Biochemist: The target is a bacterial O-acetyl-ADP-ribose deacetylase: MGDKLRLLKEDITQLHVDAIVNAANNALEDGAGVNGAIHKAAGPELNIACRALHNCPVGQAKITKGFNLQAKYIIHTVGPIWRGGNKGESKLLASCYYESLKLALENNIANIAFPAISCGIFGYPANQAAIVAIKETANFIELHPEITMVYFVCPEESAFEAYEQALNTYCHE

The starting design is a 75-residue minibinder: NLFAAFAGASEEELRAMRQMFRRIYREPGAAANNAAREYARRTGLEDLFYAFLDFIQENYGDFDDDFFRRLLRRR

This is the structural model for those sequences.
Amino acid sequence: MGDKLRLLKEDITQLHVDAIVNAANNALEDGAGVNGAIHKAAGPELNIACRALHNCPVGQAKITKGFNLQAKYIIHTVGPIWRGGNKGESKLLASCYYESLKLALENNIANIAFPAISCGIFGYPANQAAIVAIKETANFIELHPEITMVYFVCPEESAFEAYEQALNTYCHE
Amino acid sequence: NLFAAFAGASEEELRAMRQMFRRIYREPGAAANNAAREYARRTGLEDLFYAFLDFIQENYGDFDDDFFRRLLRRR
């Protein structure tokens, strides 16, 4: 189980995987940050595909092709804004992972890479977000062995350290 | 919404908000977000703070200084 979950400090847009996950907005529009980097690397056809999908509610996920990326697919999910922890943030974040993995299963995706959803400008504490991410993905892949590898991609040191600690804790339980 | 909240804020309040979000953009994470949220609470700017995050979540997954400068100029 623990050998199916890996932490990477790389550029998610350069990964050779079946799917990468995009930290998207509700309108599925181009932007900055991870979302902007993915749109830039995938090319302009991604914007056209996203408009055909219309929107994605917080906690939900949508799928497009990877276009000019090395990844075959992009799964777009919208994470919660951190408002102190008592507004259902953990449930919404868990739903991002669940719905993304469900789409992966439905599209015969065996390996998938996640960014640290909501840990940027939306301010989700990385230690708490990592626990949710690891627990939800581990539970899913236990029931669905078709998913053979999940990467957590954390190029920033603070998120990387939080995911590293959460992964170590999960593996010793 | 963001534009309504911007119309009601003083120029000094908007410049303070710009600096808080510039820090969040440069140092994404809970520490910068918590500092900005606490400042907004102390100064009565919480509505503006969350209106901006809501705008980004709804339409724009992140921001840059050029966007914020354009918004200030539109006033």
């Amino acid at each position: 189980m623990g050998d199916k979950l890996r932490l990477l400090k790389e550029d998610i847009t350069q990964l050779h995987v079946d799917a990468i996950v995009n930290a998207a907005n509700n309108a599925l529009e181009d932007g900055a940050g991870v979302n902007g980097a993915i749109h830039k690397a995938a090319g302009p056809e991604l914007n056209i595909a996203c408009r055909a999908l219309h929107n994605c509610p917080v906690g939900q996920a949508k799928i497009t092709k990877g276009f000019n990326l090395q990844a075959k697919y992009i799964i777009h999910t919208v994470g919660p804004i951190w408002r102190g922890g008592n507004k259902g943030e953990s449930k919404l974040l868990a739903s991002c992972y669940y719905e993304s993995l469900k789409l992966a299963l439905e599209n015969n995706i065996a390996n998938i890479a996640f960014p640290a959803i909501s840990c940027g400008i939306f301010g989700y504490p990385a230690n708490q977000a990592a626990i949710v991410a690891i627990k939800e993905t581990a539970n899913f892949i236990e029931l669905h062995p078709e998913i053979t590898m999940v990467y957590f991609v954390c190029p920033e040191e603070s998120a990387f350290e939080a995911y590293e600690q959460a992964l170590n804790t999960y593996c010793h339980e | 919404n963001l534009f309504a909240a911007f119309a009601g804020a003083s120029e000094e309040e908007l410049r303070a908000m710009r600096q808080m979000f510039r820090r969040i953009y440069r140092e994404p994470g809970a520490a910068a977000n918590n500092a900005a949220r606490e400042y907004a609470r102390r100064t009565g700017l919480e509505d503006l703070f969350y209106a901006f995050l809501d705008f980004i979540q709804e339409n724009y997954g992140d921001f840059d200084d050029d966007f914020f400068r354009r918004l200030l100029r539109r006033r």

Where do they meet?

Structural biologist: Mostly at target loops, around N26, I81 and I121. The binder approaches with helix 4, parts of helices 2 and 3, and a loop. All structures and changes in binding here are computed, not measured.

Biochemist: Does P28->Q, in a binder loop, retain, exceed or fall short of the starting design's binding?

Structural biologist: It is predicted to retain it. Proline only grazes target G120 and E156, and glutamine brushes those and C119 just as lightly. The starting design remains the running best.

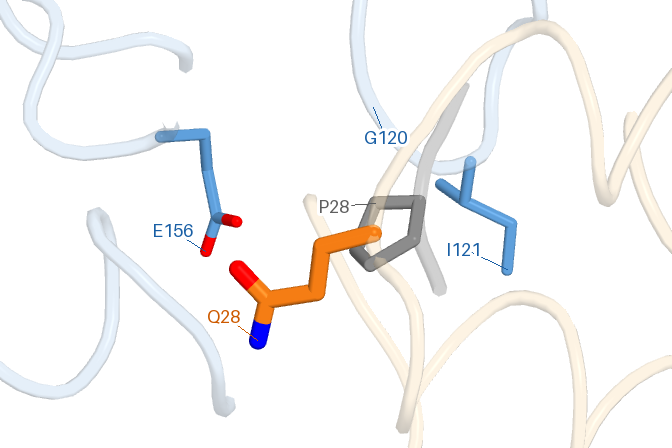
P28->Q near target G120, I121 and E156, with the old side chain gray, the new one orange and target residues blue. Each close-up shows one of several predicted models, with close polar atoms joined by dashes; only those that persist from model to model count as bonds in the text.

Biochemist: Is Q57->D, in helix 4, a gain or a loss?

Structural biologist: A large predicted loss. Glutamine rests against target V58, I81 and F122, hydrogen-bonds to the G79 backbone, and pairs its own backbone with N26's. The aspartate candidate cannot be placed reliably. Presumably the shorter side chain cannot reach as far, and it brings a charge to a hydrophobic spot.

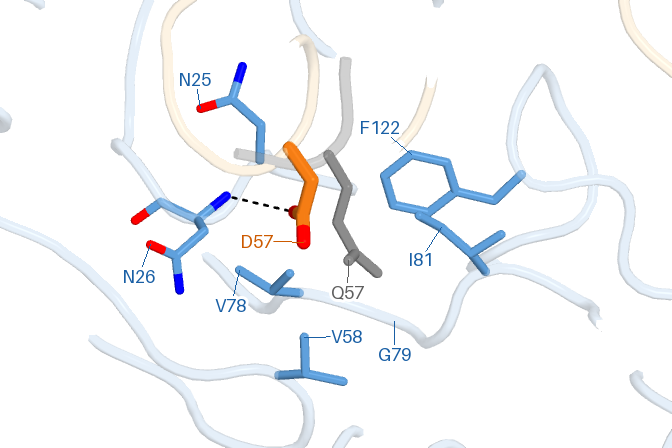
Q57->D among target residues including N26, V58, G79, I81 and F122.

Biochemist: Does E58->P, next along that helix, damage the interface?

Structural biologist: Yes, predicted binding suffers badly. E58 makes a backbone-to-backbone hydrogen bond with target A27, whereas proline yields no trustworthy complex. Its rigid ring and missing amide hydrogen probably distort the helix end.

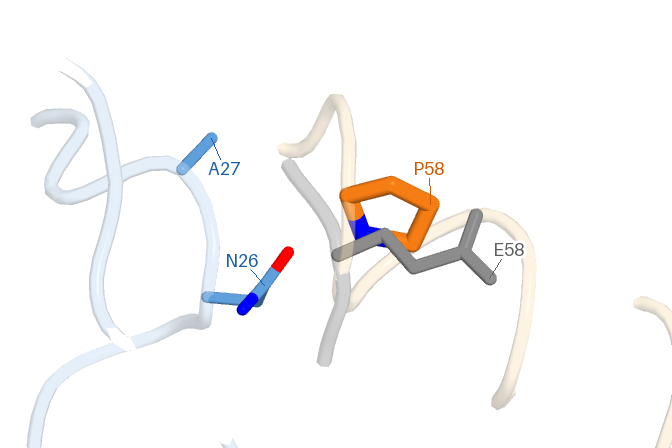
E58->P beside target N26 and A27.

Biochemist: Does E58->D strengthen the binder's hold?

Structural biologist: No, modelled binding stays roughly where it was. Aspartate keeps the backbone bond to target A27 and adds a hydrogen bond to N26 without evident benefit. Backbone geometry seems to matter more here than side-chain length. E58 stays.

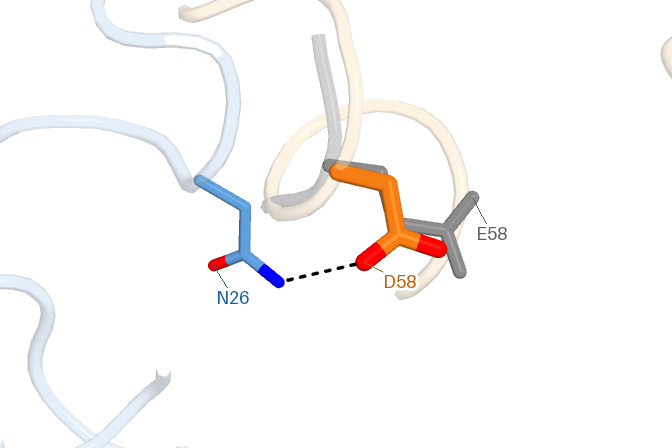
E58->D beside target N26.

Biochemist: Would the loop mutation F63->I tighten or loosen the grip?

Structural biologist: Neither, by prediction. Phenylalanine has no lasting contact, while isoleucine meets target A32 and I121 and forms a backbone hydrogen bond with I121. Binder Q57 also reaches target V78, and binder Y60 makes a backbone hydrogen bond to target N25. These additions leave the level result unexplained, and F63 stays.

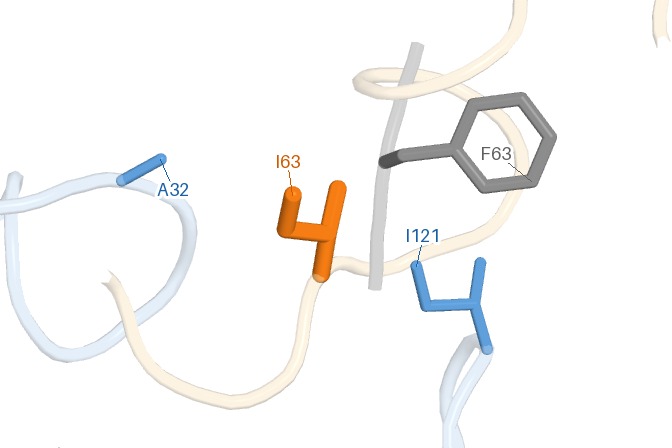
F63->I near target A32 and I121, with the old binder laid onto the new pose.

Biochemist: Does P28->A match, exceed or fall short of the running best?

Structural biologist: It matches it in computed binding. Light touches on target G120 and E156 give way to packing against I121, apparently an even trade. Proline is kept.

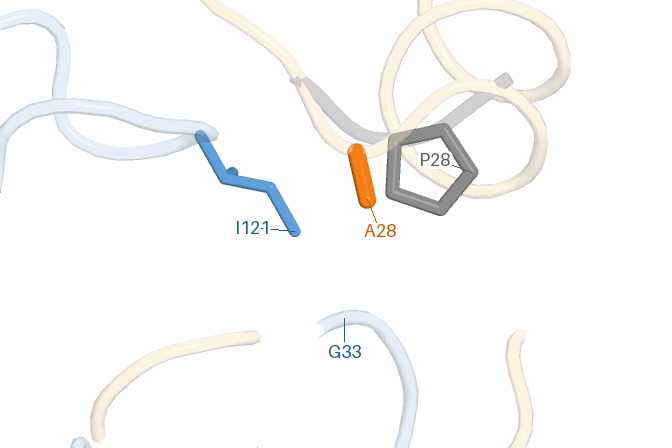
P28->A near target G33 and I121, with the old binder superimposed on the new pose.

Biochemist: Is R37->Q, in helix 3, a gain or a loss?

Structural biologist: Seemingly a loss, going by the prediction. Both side chains merely skim target W82, so the contacts don't explain it. Arginine's reach or charge may help, and it stays.

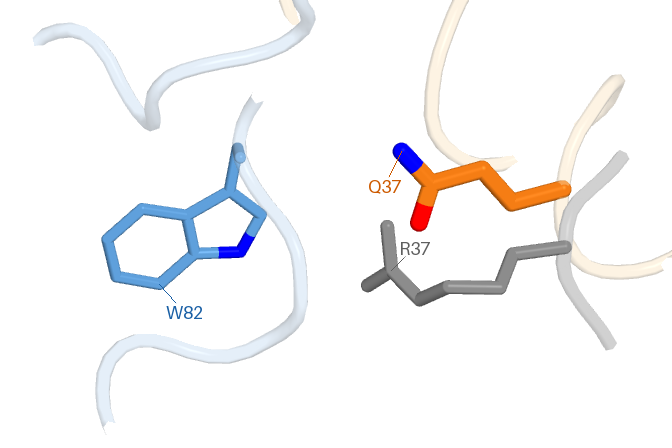
R37->Q beside target W82.

Biochemist: Does A30->G, in the loop before helix 3, harm the interface?

Structural biologist: No, it is expected to benefit binding. Alanine grazes target Y124 and glycine has no steady partner, but binder N33 gains a hydrogen bond to the target's G120 backbone. Binder R37 now settles against target W82 and bonds to the F122 backbone. Glycine's flexibility may let helix 3 seat better. This candidate becomes the running best.

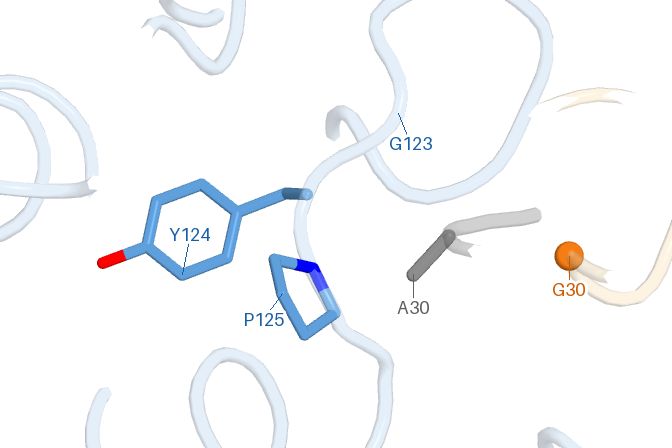
A30->G near target G123, Y124 and P125.

Biochemist: Does A16->G, in helix 2, strengthen the hold?

Structural biologist: No, predicted binding hardly moves. Neither residue has a steady contact with the target, and the mutation is set aside.

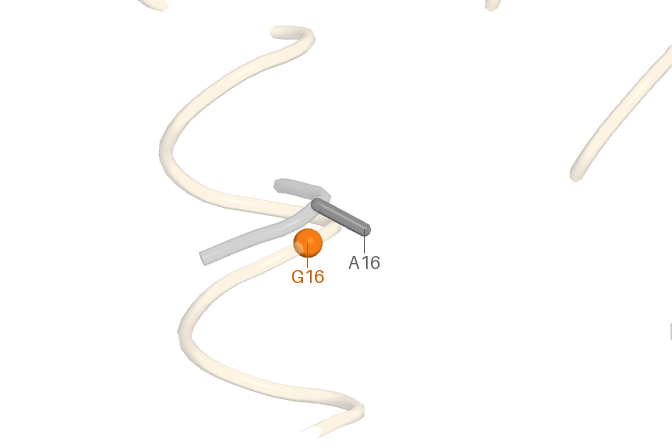
A16->G, with no target residue close enough to draw.

Biochemist: Would N59->G, just past helix 4, tighten or loosen the grip?

Structural biologist: Tighten it, in the model. Asparagine lightly touches target N25 and E29; glycine brushes those and A27. Further along the loop, binder D62 gains a hydrogen bond to the target's A32 backbone. Glycine allows unusual backbone angles, which may ease the loop into place. N59->G joins A30->G in the running best.

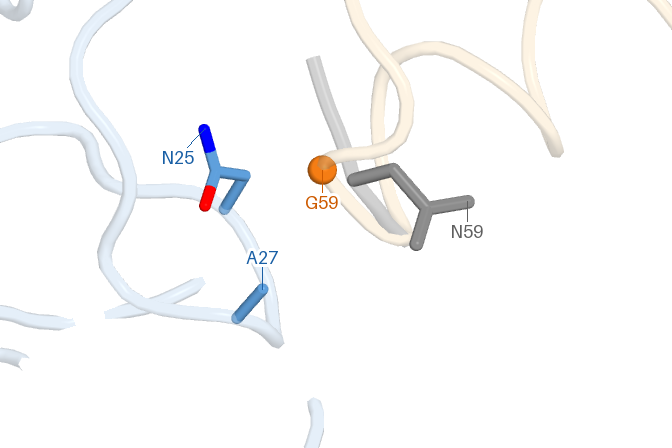
N59->G near target N25 and A27.

Biochemist: Does F3->L, in helix 1, retain, exceed or fall short of that binding?

Structural biologist: It is expected to retain it. Neither side chain engages the target. Elsewhere, binder G29 gains a backbone hydrogen bond to target S158, while binder I56 leaves target I121, perhaps cancelling out. F3 stays.

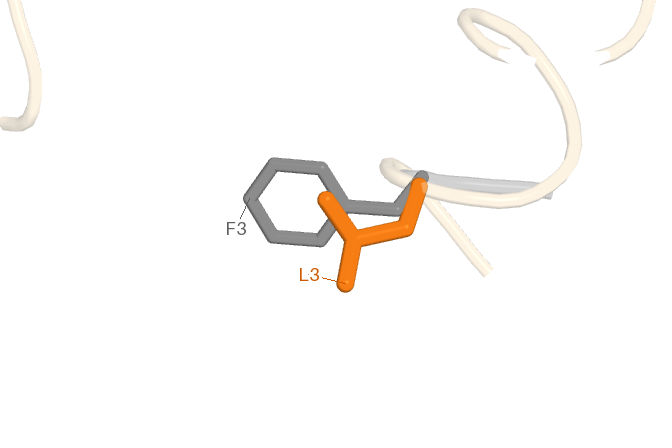
F3->L, with no target residue near enough to show.

Biochemist: Is Y50->E, in helix 4, a gain or a loss?

Structural biologist: A heavy loss in predicted binding. Tyrosine lies against target I81 and R83, and glutamate replaces that packing with a salt bridge to R83. Binder R37 also loses its packing against target W82, and binder D62 its bond to target A32. The charge pair seems a poor substitute for a broad ring.

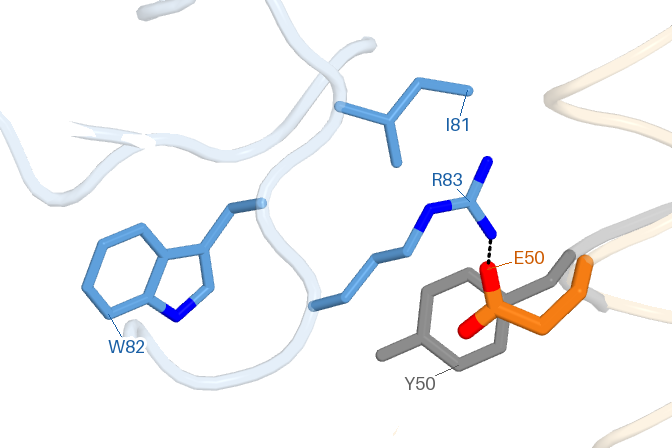
Y50->E beside target I81, W82 and R83.

Biochemist: Does Y50->Q damage the interface?

Structural biologist: Yes, modelled binding suffers severely. Glutamine hydrogen-bonds to target R83 but gives up tyrosine's packing against I81 and R83. Since glutamine is neutral, lost packing is a likelier cause of both setbacks than charge.

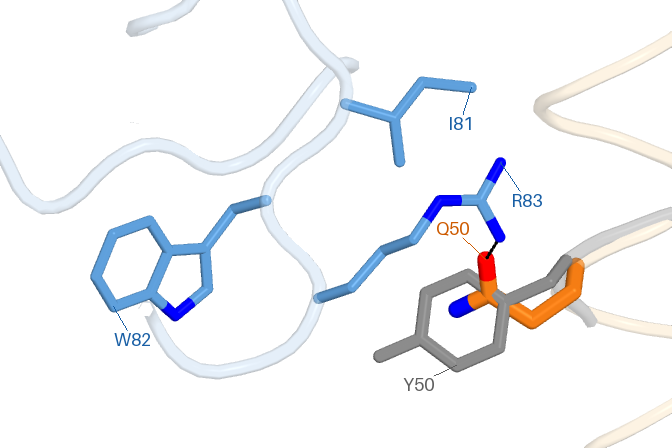
Y50->Q beside target I81, W82 and R83.

Biochemist: Does A31->P, at the start of helix 3, strengthen the hold?

Structural biologist: No, computed binding stays about level. Neither residue holds a target contact, and a helix's first turn often accepts proline. Binder P28 shifts from target E156 to G120, and binder F21 and I56 come away from target I121, without apparent cost. A31 is kept.

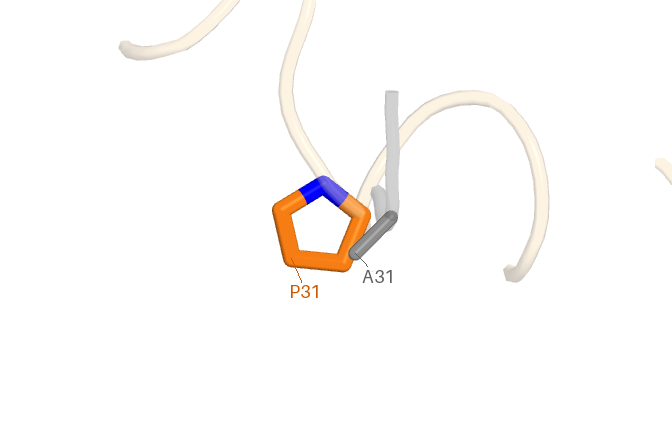
A31->P, with no target residue within drawing range.

Biochemist: Would R18->L, in helix 2, tighten or loosen the grip?

Structural biologist: Neither, the prediction suggests. Both side chains lack a steady target partner. Binder G29 picks up a backbone hydrogen bond to target S158, but the running best is unchanged.

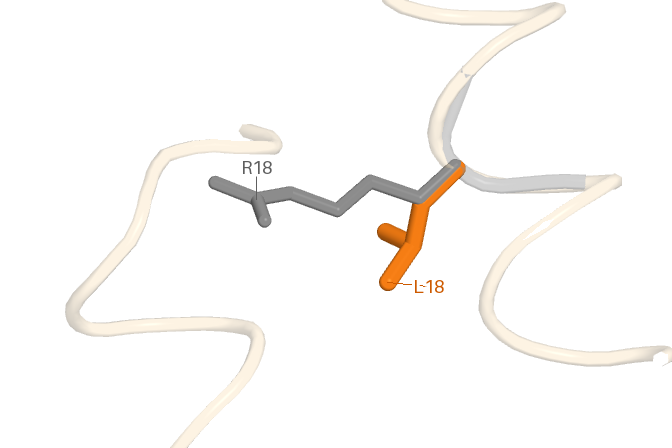
R18->L, with no target residue close enough to appear.

Biochemist: Does Y50->F retain, exceed or fall short of the running best's binding?

Structural biologist: It retains it, as modelled. Phenylalanine covers target I81 and R83 as tyrosine does, though binder I56 loses touch with target I121. Set beside glutamate and glutamine, this suggests that the ring matters and the hydroxyl is dispensable. Y50 stays.

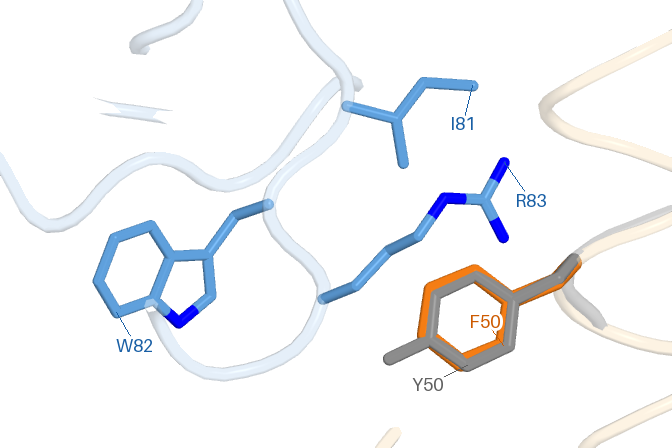
Y50->F beside target I81, W82 and R83.

Biochemist: Which design is best overall?

Structural biologist: The one carrying A30->G and N59->G, predicted to bind far better than the start: NLFAAFAGASEEELRAMRQMFRRIYREPGGAANNAAREYARRTGLEDLFYAFLDFIQEGYGDFDDDFFRRLLRRR

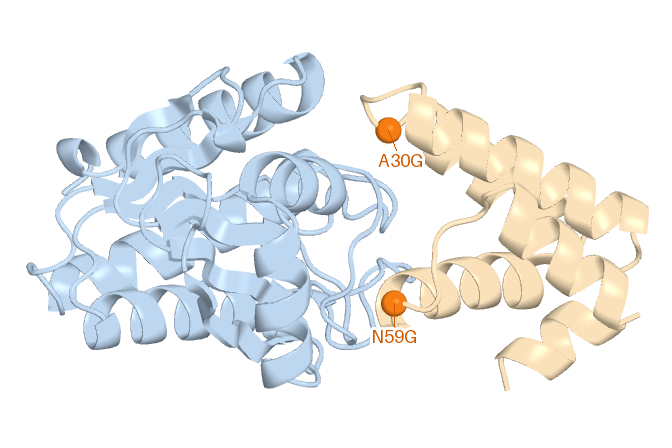
The final complex, with the target pale blue, the binder pale orange and the changed positions, A30->G and N59->G, as orange spheres.

Biochemist: So what does this target want from a binder?

Structural biologist: The predictions favor a helix 4 with an aromatic ring at position 50, against target I81 and R83, and glutamine at 57, packing among target V58, I81 and F122 while bonding to the G79 backbone. Binder position 58 takes glutamate or aspartate, both preserving the backbone bond to target A27. Arginine is preferred to glutamine at binder position 37, beside target W82. Glycine is favored at binder positions 30 and 59, apparently because it helps nearby residues reach the target's loop backbones.

In the final model, binder F21, I24, Y25, L53 and I56 surround target I121, binder N33 bonds to the target backbone there, and binder D54 forms a salt bridge with target R83, though no candidate mutates those positions. The predictions argue against swapping the ring at 50 for glutamate or glutamine, against aspartate at 57 and against proline at 58. They also caution that an extra contact alone need not improve a design.